Target, an HTH domain-containing protein from Lactobacillaceae: MKNRSTQEKVLLELLTNLDTWVSGDYLARKFQVSRETIWKAINNLKNKRDYPIASRKKRGYMLHTAPY

Starting antibody Fv: VH: QVQLVQSGAEVKKPGSSVKVSCKASGGTFRVYLDGWVRQAPGQGLEWVGSVIPVIDITNYARKFQGRVTITADKSSNIAYMELTSLRFEDTAVYYCARMKIANKGNGGDGYYFGLDVWGQGTTVTVSS VL: QSALTQPPSASGSPGQSVTISCTGTYNDVVDLDYISWYQQHAGKVPKLMIFEVSKRPSGVPDRFSGSKSGNTASLTVSGLQAEDEADYYCSSFNFMLLLPVFGGGTKLTVL

Modelled complex:
Amino acid sequence: MKNRSTQEKVLLELLTNLDTWVSGDYLARKFQVSRETIWKAINNLKNKRDYPIASRKKRGYMLHTAPY
Amino acid sequence: QVQLVQSGAEVKKPGSSVKVSCKASGGTFRVYLDGWVRQAPGQGLEWVGSVIPVIDITNYARKFQGRVTITADKSSNIAYMELTSLRFEDTAVYYCARMKIANKGNGGDGYYFGLDVWGQGTTVTVSS
Amino acid sequence: QSALTQPPSASGSPGQSVTISCTGTYNDVVDLDYISWYQQHAGKVPKLMIFEVSKRPSGVPDRFSGSKSGNTASLTVSGLQAEDEADYYCSSFNFMLLLPVFGGGTKLTVL
């Protein structure tokens, strides 16, 4: 039985690495999904749930502390 | 050990507002959720809403949307829940509780998803 | 709208085992990997007994155990004692909502 969605796994990984860049390749390999699946998961977290996630082409993704 | 101490009991009239505080002391985790749970007399536990202070993310149960505001002051370690337009059915004990969301460096690399610390509760009575 | 469903009551005699179920109505809303169980004696604050399906916080006796199968999580209380008489709530955390969902509670009576 499936226990966790990729989106939940990605969120937990970013929370564990708060304020640290996590590469899309690393996430895709760790969760055994495509980079597109990681990108879609990140976009849902960013755009639909307003998680403060930064994206940079060569760095990947970072959940960061709220400004101020 | 983290301890949560809440503000005292409140008696309010219908249509007014209440703001309950929850002060944390101690604490060892950076990433946590402060949750607000209420229990009307003789009833079960019911979520009101939550905040993850370090990333400033809040969410509210649908039935409270538009009437509740949950905030956290990171500098003082105090979280607040404000409920407006009070009704008789808002009479309840309101608890704050804390949940660890992520824990690095333990022997199991586990995630902790349980409210392991509870405040003593704040009784809010809405009566005319 | 989805909920965790618990039986409203359960009972057993001292020394027996009792299992309380917690069934998710919609798997895509409730994540059973994050199931926790709370004990609440009358007039007291809730106490975390089980988190992450089967893990016990320090100080919770090992006669309290948790498991899951399919869309149902279970709390088993073995060696039932009089002080186990309390209300028991399951809860799950939904990361998309950043909210736990509580079951309706089960009143455990020790006969």
């Amino acid at each position: 039985m499936k226990n966790r969605s990729t989106q939940e796994k990605v969120l937990l990984e970013l929370l564990t690495n708060l304020d640290t860049w996590v590469s899309g390749d690393y996430l895709a390999r760790k969760f055994q999904v495509s980079r597109e699946t990681i990108w879609k998961a990140i976009n849902n977290l960013k755009n639909k749930r307003d998680y403060p996630i930064a994206s940079r082409k060569k760095r990947g993704y970072m959940l960061h502390t709220a400004p101020y | 050990q983290v301890q949560l101490v809440q503000s005292g009991a409140e008696v309010k009239k219908p249509g007014s507002s209440v703001k309950v505080s929850c002060k944390a002391s101690g604490g060892t985790f950076r990433v946590y959720l402060d949750g607000w749970v209420r229990q009307a007399p003789g009833q079960g536990l019911e979520w009101v809403g939550s905040v993850i202070p370090v990333i400033d993310i809040t969410n509210y149960a649908r039935k409270f949307q538009g009437r509740v505001t949950i905030t956290a002051d990171k500098s003082s370690n105090i979280a607040y829940m404000e409920l407006t337009s009070l009704r008789f059915e808002d009479t309840a004990v309101y608890y704050c509780a804390r949940m660890k969301i992520a824990n690095k460096g333990n022997g199991g690399d586990g995630y902790y998803f349980g409210l392991d610390v509870w405040g003593q509760g704040t009784t809010v009575t809405v009566s005319s | 709208q989805s909920a965790l469903t618990q039986p409203p009551s359960a009972s057993g005699s001292p020394g027996q085992s009792v299992t309380i179920s917690c069934t998710g109505t919609y798997n895509d809303v409730v994540d059973l990997d994050y199931i926790s169980w709370y004990q609440q004696h009358a007039g007291k604050v809730p106490k975390l007994m089980i988190f992450e399906v089967s893990k016990r916080p320090s100080g919770v006796p090992d006669r309290f155990s948790g498991s899951k199968s399919g869309n149902t999580a279970s709390l088993t209380v073995s060696g039932l004692q009089a002080e186990d008489e309390a209300d028991y709530y399951c809860s799950s955390f939904n990361f998309m909502l950043l909210l736990p969902v509580f079951g309706g509670g089960t009143k455990l009576t020790v006969l």

The site combines a helical face bearing target L11, L12 and L15 with a patch around Y51, P52 and L63. The heavy chain covers that patch and reaches L12, L15 and L18, while the light chain meets L11, L12, R49 and the N-terminal residues. Numbering runs sequentially along each chain, and residues without a heavy-chain or light-chain label belong to the target.

All structures and binding changes here are computed predictions, not measurements. Each round is compared with the parent, the best design so far.

## Round 1

Heavy-chain I55V, A102P and Y111E together are predicted to be deleterious. In CDR-H2, heavy-chain I55 packs against Y51, P52 and L63, whereas the valine only grazes the target in a shifted pose. In CDR-H3, the proline brushes T16 and the glutamate gives up the tyrosine's contact with L12. Lost hydrophobic packing may explain the result.

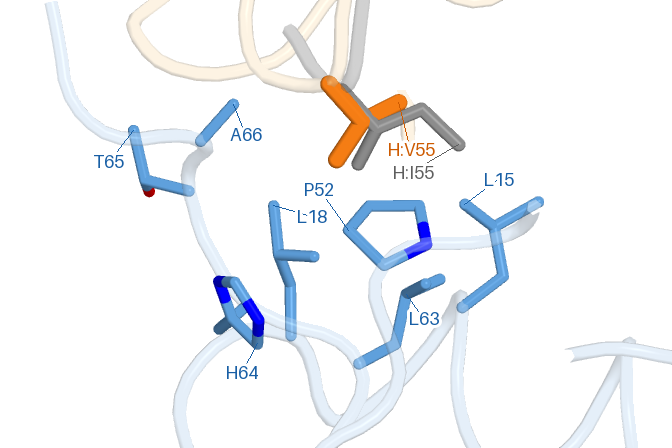
Heavy-chain I55V near P52 and L63, with the old side chain gray, the new one orange and target residues blue. These views use one predicted model apiece and draw its polar contacts as dashes; the description keeps to bonds found in a majority of the models.

## Round 2

Combining heavy-chain R30Y with light-chain D33Y and Y34F is predicted to be deleterious. In CDR-H1, heavy-chain R30 packs on L18 and forms a salt bridge with D19. In CDR-L1, light-chain D33 touches N3 and light-chain Y34 hydrogen-bonds to R4. None of the replacements holds a steady contact, and two lack the charge or hydroxyl those bonds need.

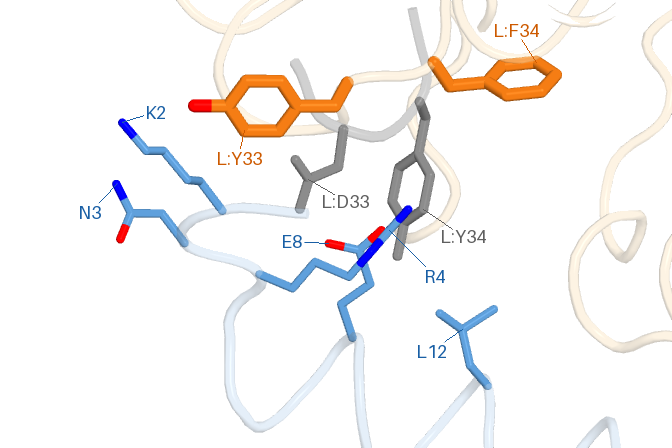
Light-chain D33Y and Y34F beside K2, N3 and R4.

## Round 3

Heavy-chain Y111D with light-chain Y34F is predicted to be neutral. The aspartate leaves L12, but as the pose shifts, the new phenylalanine and heavy-chain Y112 settle against that leucine. This may offset the lost contacts, including the light-chain hydrogen bond to R4.

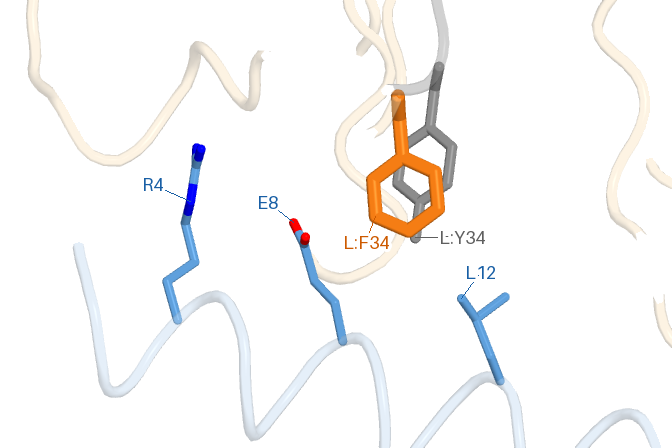
Light-chain Y34F with R4, E8 and L12.

## Round 4

The swaps are heavy-chain I57N and light-chain D33H, and the prediction is deleterious. In the parent, these positions lie against Y51 and N3, respectively. The variant has no reliable pose, so one can only infer that a polar amide suits the Y51 ring less well than isoleucine does.

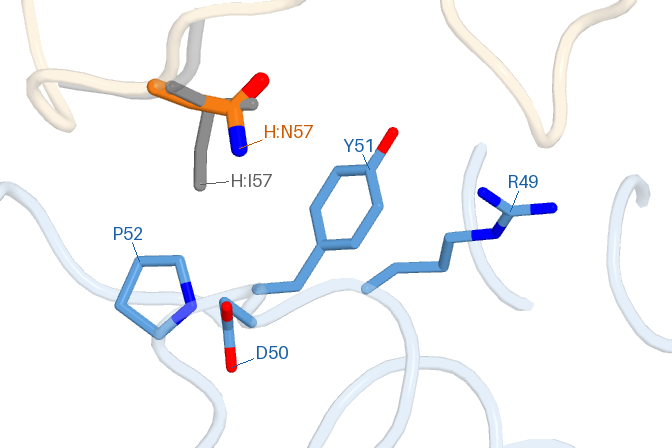
Heavy-chain I57N, overlaid on the parent's pose, near D50 and Y51.

## Round 5

Heavy-chain V31W plus V54E is predicted to be strongly deleterious. The two valines pack on L15 and L18, respectively, and the variant cannot be placed with confidence. Tryptophan may crowd L15, or glutamate may be unwelcome near the acidic D19.

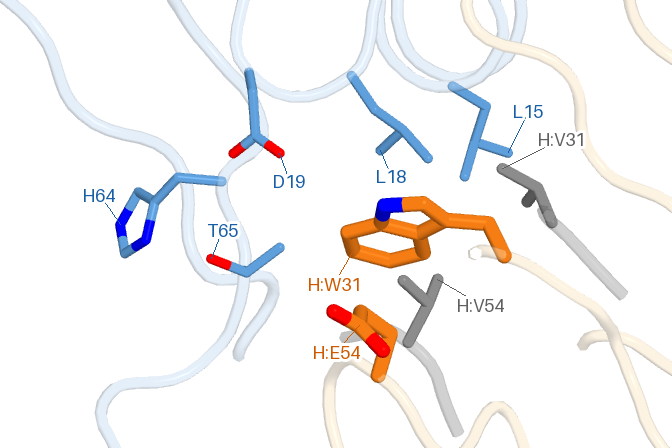
Heavy-chain V31W and V54E near L15, L18 and D19.

## Round 6

For heavy-chain V31L with light-chain D33Y, the predicted effect is neutral. Leucine keeps the valine's contact with L15, suggesting room for a modestly larger aliphatic group. The tyrosine trades N3 for K2, while heavy-chain F113 loses its packing on L12.

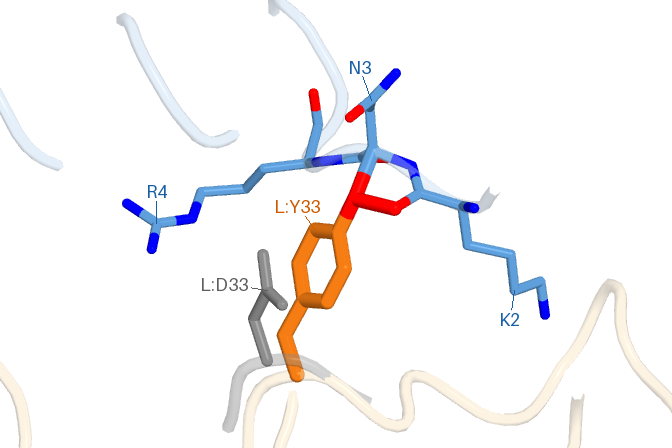
Light-chain D33Y beside K2, N3 and R4.

## Round 7

Heavy-chain I57D and K104T are predicted to be deleterious as a pair. They remove the isoleucine on Y51 and the CDR-H3 lysine that hydrogen-bonds to N17, and no dependable pose emerges. As in round 4, heavy-chain position 57 may need a nonpolar side chain, though neither round tests it alone.

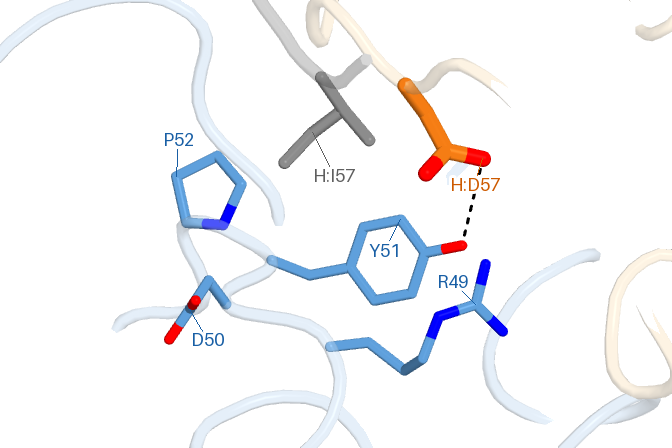
Heavy-chain I57D near R49, D50 and Y51.

## Round 8

Pairing heavy-chain V54F with I55V is predicted to be neutral. The antibody takes a different pose. The phenylalanine lies on L63, giving up the old L18 contact and backbone hydrogen bond to A66, while the new valine reaches L11, L15 and Y51. One hydrophobic arrangement seems to substitute for another.

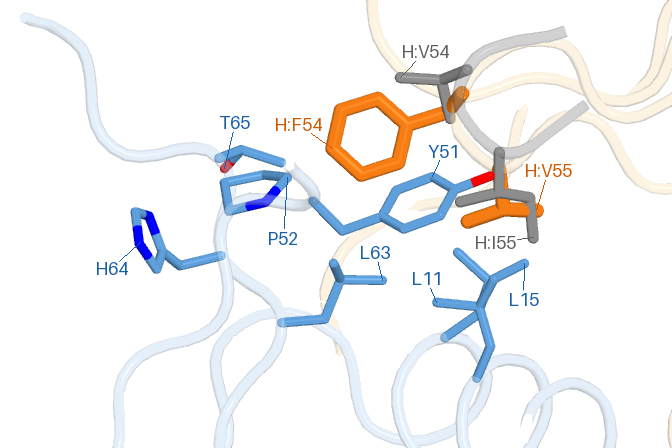
Heavy-chain V54F and I55V near L15, Y51 and L63, with the parent overlaid on the new pose.

## Round 9

Heavy-chain V54K with I55V is predicted to be beneficial, and both swaps enter the parent. Lysine, whose long stem is nonpolar, preserves the L18 packing and the backbone bond to A66. Valine retains Y51, P52 and L63. Heavy-chain I57 gains D50 as heavy-chain R30 loses its packing on L18, but these small changes do not clearly explain the gain.

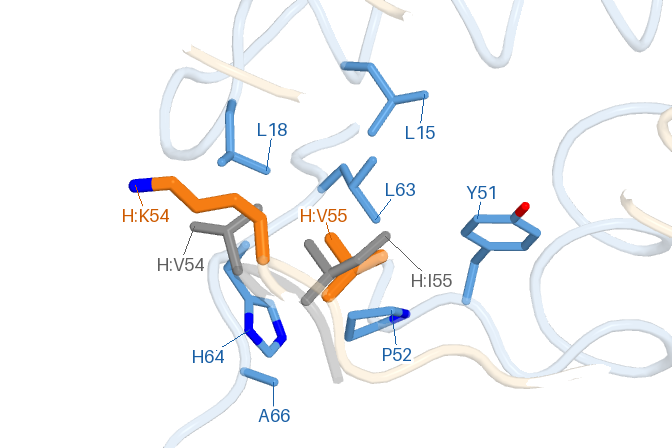
Heavy-chain V54K and I55V with L18, Y51, P52, L63 and A66.

## Round 10

Heavy-chain K54R alongside light-chain D33E is predicted to be deleterious. Arginine keeps the lysine's contacts and adds a salt bridge to D19 and a hydrogen bond to T65. The glutamate skims R4, where the aspartate has no steady partner. The contacts do not account for this outcome: extra polar bonds need not make a better design.

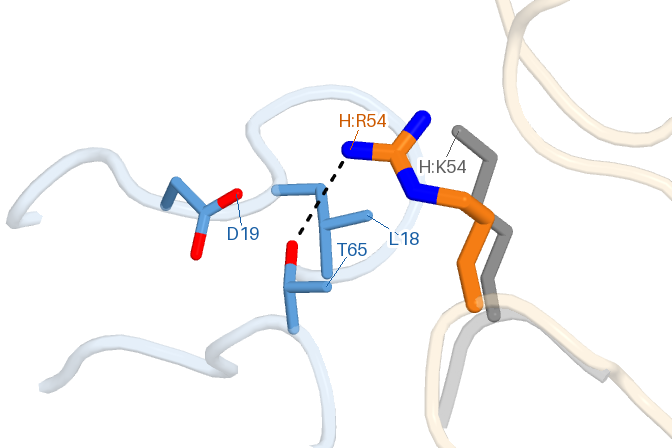
Heavy-chain K54R with L18, D19 and T65.

## Round 11

Heavy-chain Y111F and light-chain Y34F, each removing a hydroxyl, are together predicted to be deleterious. The heavy-chain ring only brushes L12 either way. The light-chain ring goes from packing on E8 to grazing E8 and L12. With so little changed, the cause is unclear.

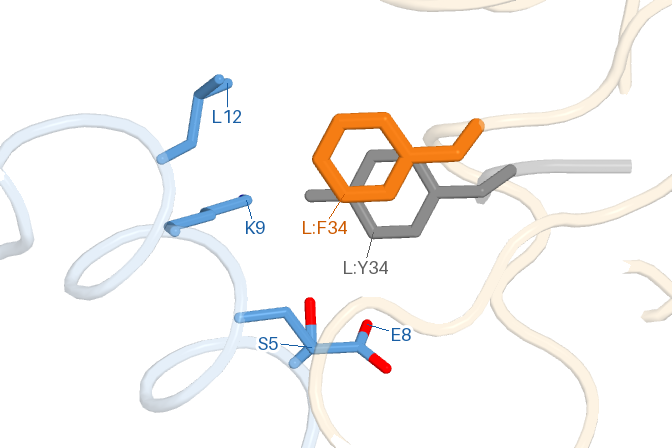
Light-chain Y34F near E8 and L12.

## Round 12

With heavy-chain N59Q and I101Q, the prediction is strongly deleterious, and the pose becomes uncertain. Heavy-chain N59 in CDR-H2 has no steady contact, whereas heavy-chain I101 in CDR-H3 rests on L15. Putting a polar amide against that leucine is the likelier cause.

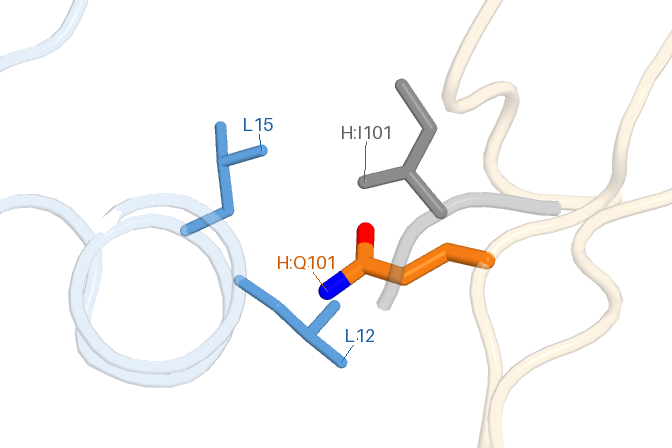
Heavy-chain I101Q, overlaid on the parent's pose, near L12 and L15.

## Round 13

Heavy-chain G110S and Y111S with light-chain Y34N are predicted to be beneficial, and all three are carried forward. Where glycine only skims the helix, heavy-chain S110 packs on L12 and T16 and hydrogen-bonds to E13 and T16. A small hydroxyl side chain suits this mixed surface and plausibly contributes, though it is not tested alone. The other two replacements make only faint contact, with L12 and E8 respectively, so neither tyrosine appears essential.

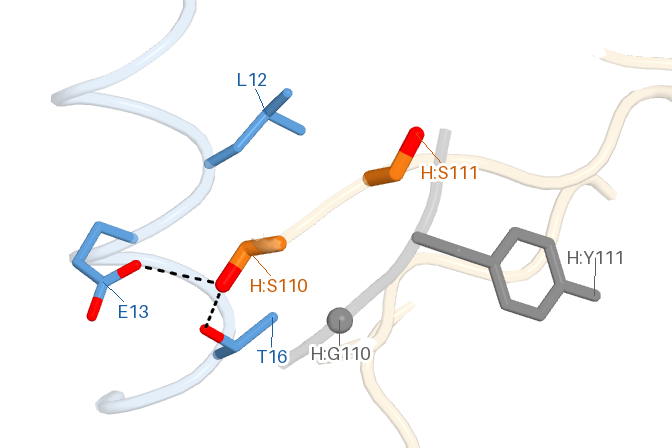
Heavy-chain G110S and Y111S with L12, E13 and T16.

## Round 14

The CDR-H3 trio of heavy-chain G107R, G108A and S111N is predicted to be deleterious. Arginine gains a salt bridge to E13, but alanine loses the glycine's backbone hydrogen bond to K30, and asparagine drifts off L12. Heavy-chain S110 also loses L12 and E13. The glycines may permit a loop shape that matters more than the new charge pair.

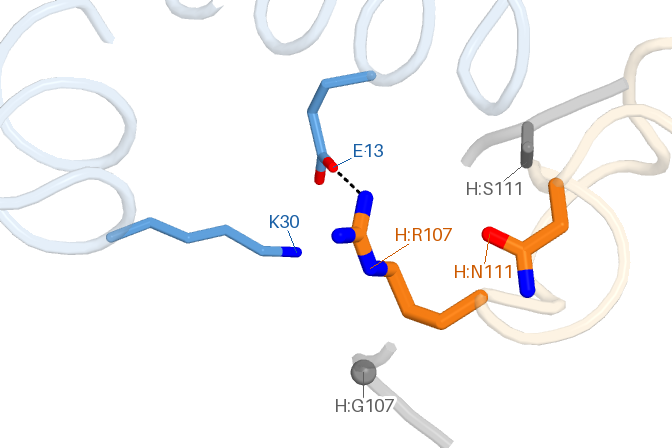
Heavy-chain G107R and S111N near E13 and K30, with the parent overlaid on the new pose.

## Round 15

Light-chain N34H plus F95Y is predicted to be strongly deleterious. Histidine gains packing and a hydrogen bond at E8. In CDR-L3, however, light-chain F95 spans E8, L11, L12 and L15, and tyrosine keeps only E8 and L12. Its hydroxyl may fit poorly among the leucines. The CDR-H3 hydrogen bonds to E13 and K30 also disappear.

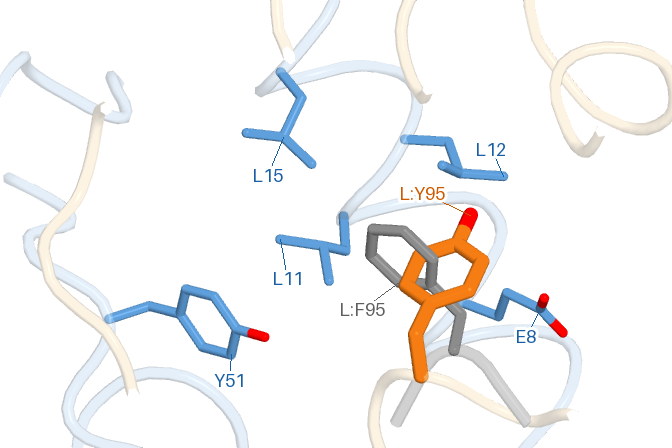
Light-chain F95Y with E8, L11, L12 and L15.

## Round 16

Light-chain L97Q and P100M, both in CDR-L3, are predicted to be beneficial and join the parent. The glutamine grazes R49, as the leucine does, and neither proline nor methionine steadily touches the target. Heavy-chain framework K74 gains T65, while light-chain M96 loses L45. Direct contacts explain little, so the effect may come through loop shape.

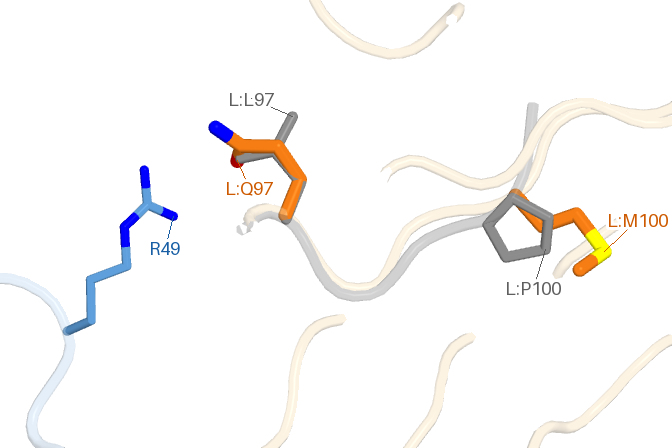
Light-chain L97Q and P100M, with R49.

## Round 17

Heavy-chain V55I with A102P is predicted to be strongly deleterious. Isoleucine keeps Y51, P52 and L63 but loses the valine's contact with L15. Proline packs on L12, where alanine brushes T16, and heavy-chain V31 and S110 lose packing on L15 and T16, respectively. Proline also features in round 1 and may distort CDR-H3, but neither round isolates it.

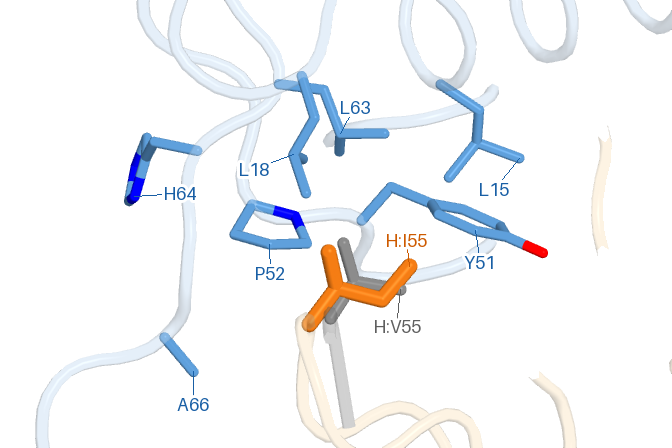
Heavy-chain V55I with L15, Y51, P52 and L63.

## What the target wants

The best design comes from round 16. It carries heavy-chain V54K, I55V, G110S and Y111S and light-chain Y34N, L97Q and P100M, and is predicted to bind far better than the start, with a confidently modelled interface.

Final design: VH: QVQLVQSGAEVKKPGSSVKVSCKASGGTFRVYLDGWVRQAPGQGLEWVGSVIPKVDITNYARKFQGRVTITADKSSNIAYMELTSLRFEDTAVYYCARMKIANKGNGGDSSYFGLDVWGQGTTVTVSS VL: QSALTQPPSASGSPGQSVTISCTGTYNDVVDLDNISWYQQHAGKVPKLMIFEVSKRPSGVPDRFSGSKSGNTASLTVSGLQAEDEADYYCSSFNFMQLLMVFGGGTKLTVL

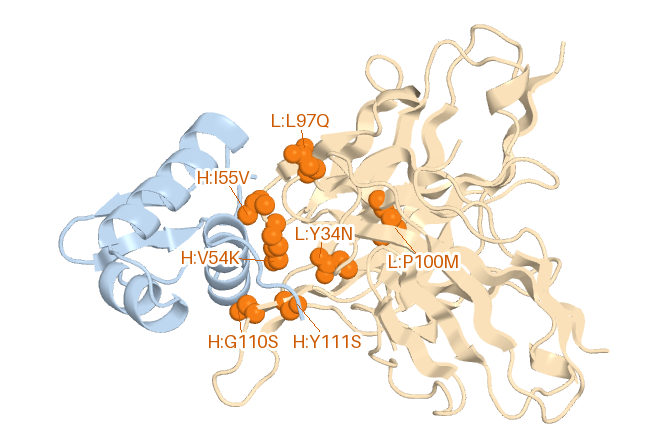
The final complex, with the target pale blue, the antibody pale orange and side chains that differ from the start as orange spheres.

The predictions favor nonpolar cover for the target's hydrophobic patches, although every inference rests on grouped swaps. Light-chain F95 spans L11, L12 and L15, with light-chain M96 beside it on L11 and R49. Aliphatic heavy-chain V31, I52, V55 and I101 surround L15, heavy-chain Y112 covers L12, and heavy-chain V55 and I57 meet Y51.

Around this core, they favor heavy-chain K54 on L18 with its backbone bonded to A66, a small hydroxyl at heavy-chain 110 for E13 and T16, and glycine at heavy-chain 108 by K30. Light-chain E52 retains its salt bridge with R4, and small polar residues are accepted at heavy-chain 111 and light-chain 34.

The predictions disfavor variants with polar residues at heavy-chain 57 or 101, tryptophan at heavy-chain 31 paired with glutamate at 54, proline at heavy-chain 102, or tyrosine at light-chain 95. Neither variant that adds a salt bridge improves on its parent, so preserving the packing comes first.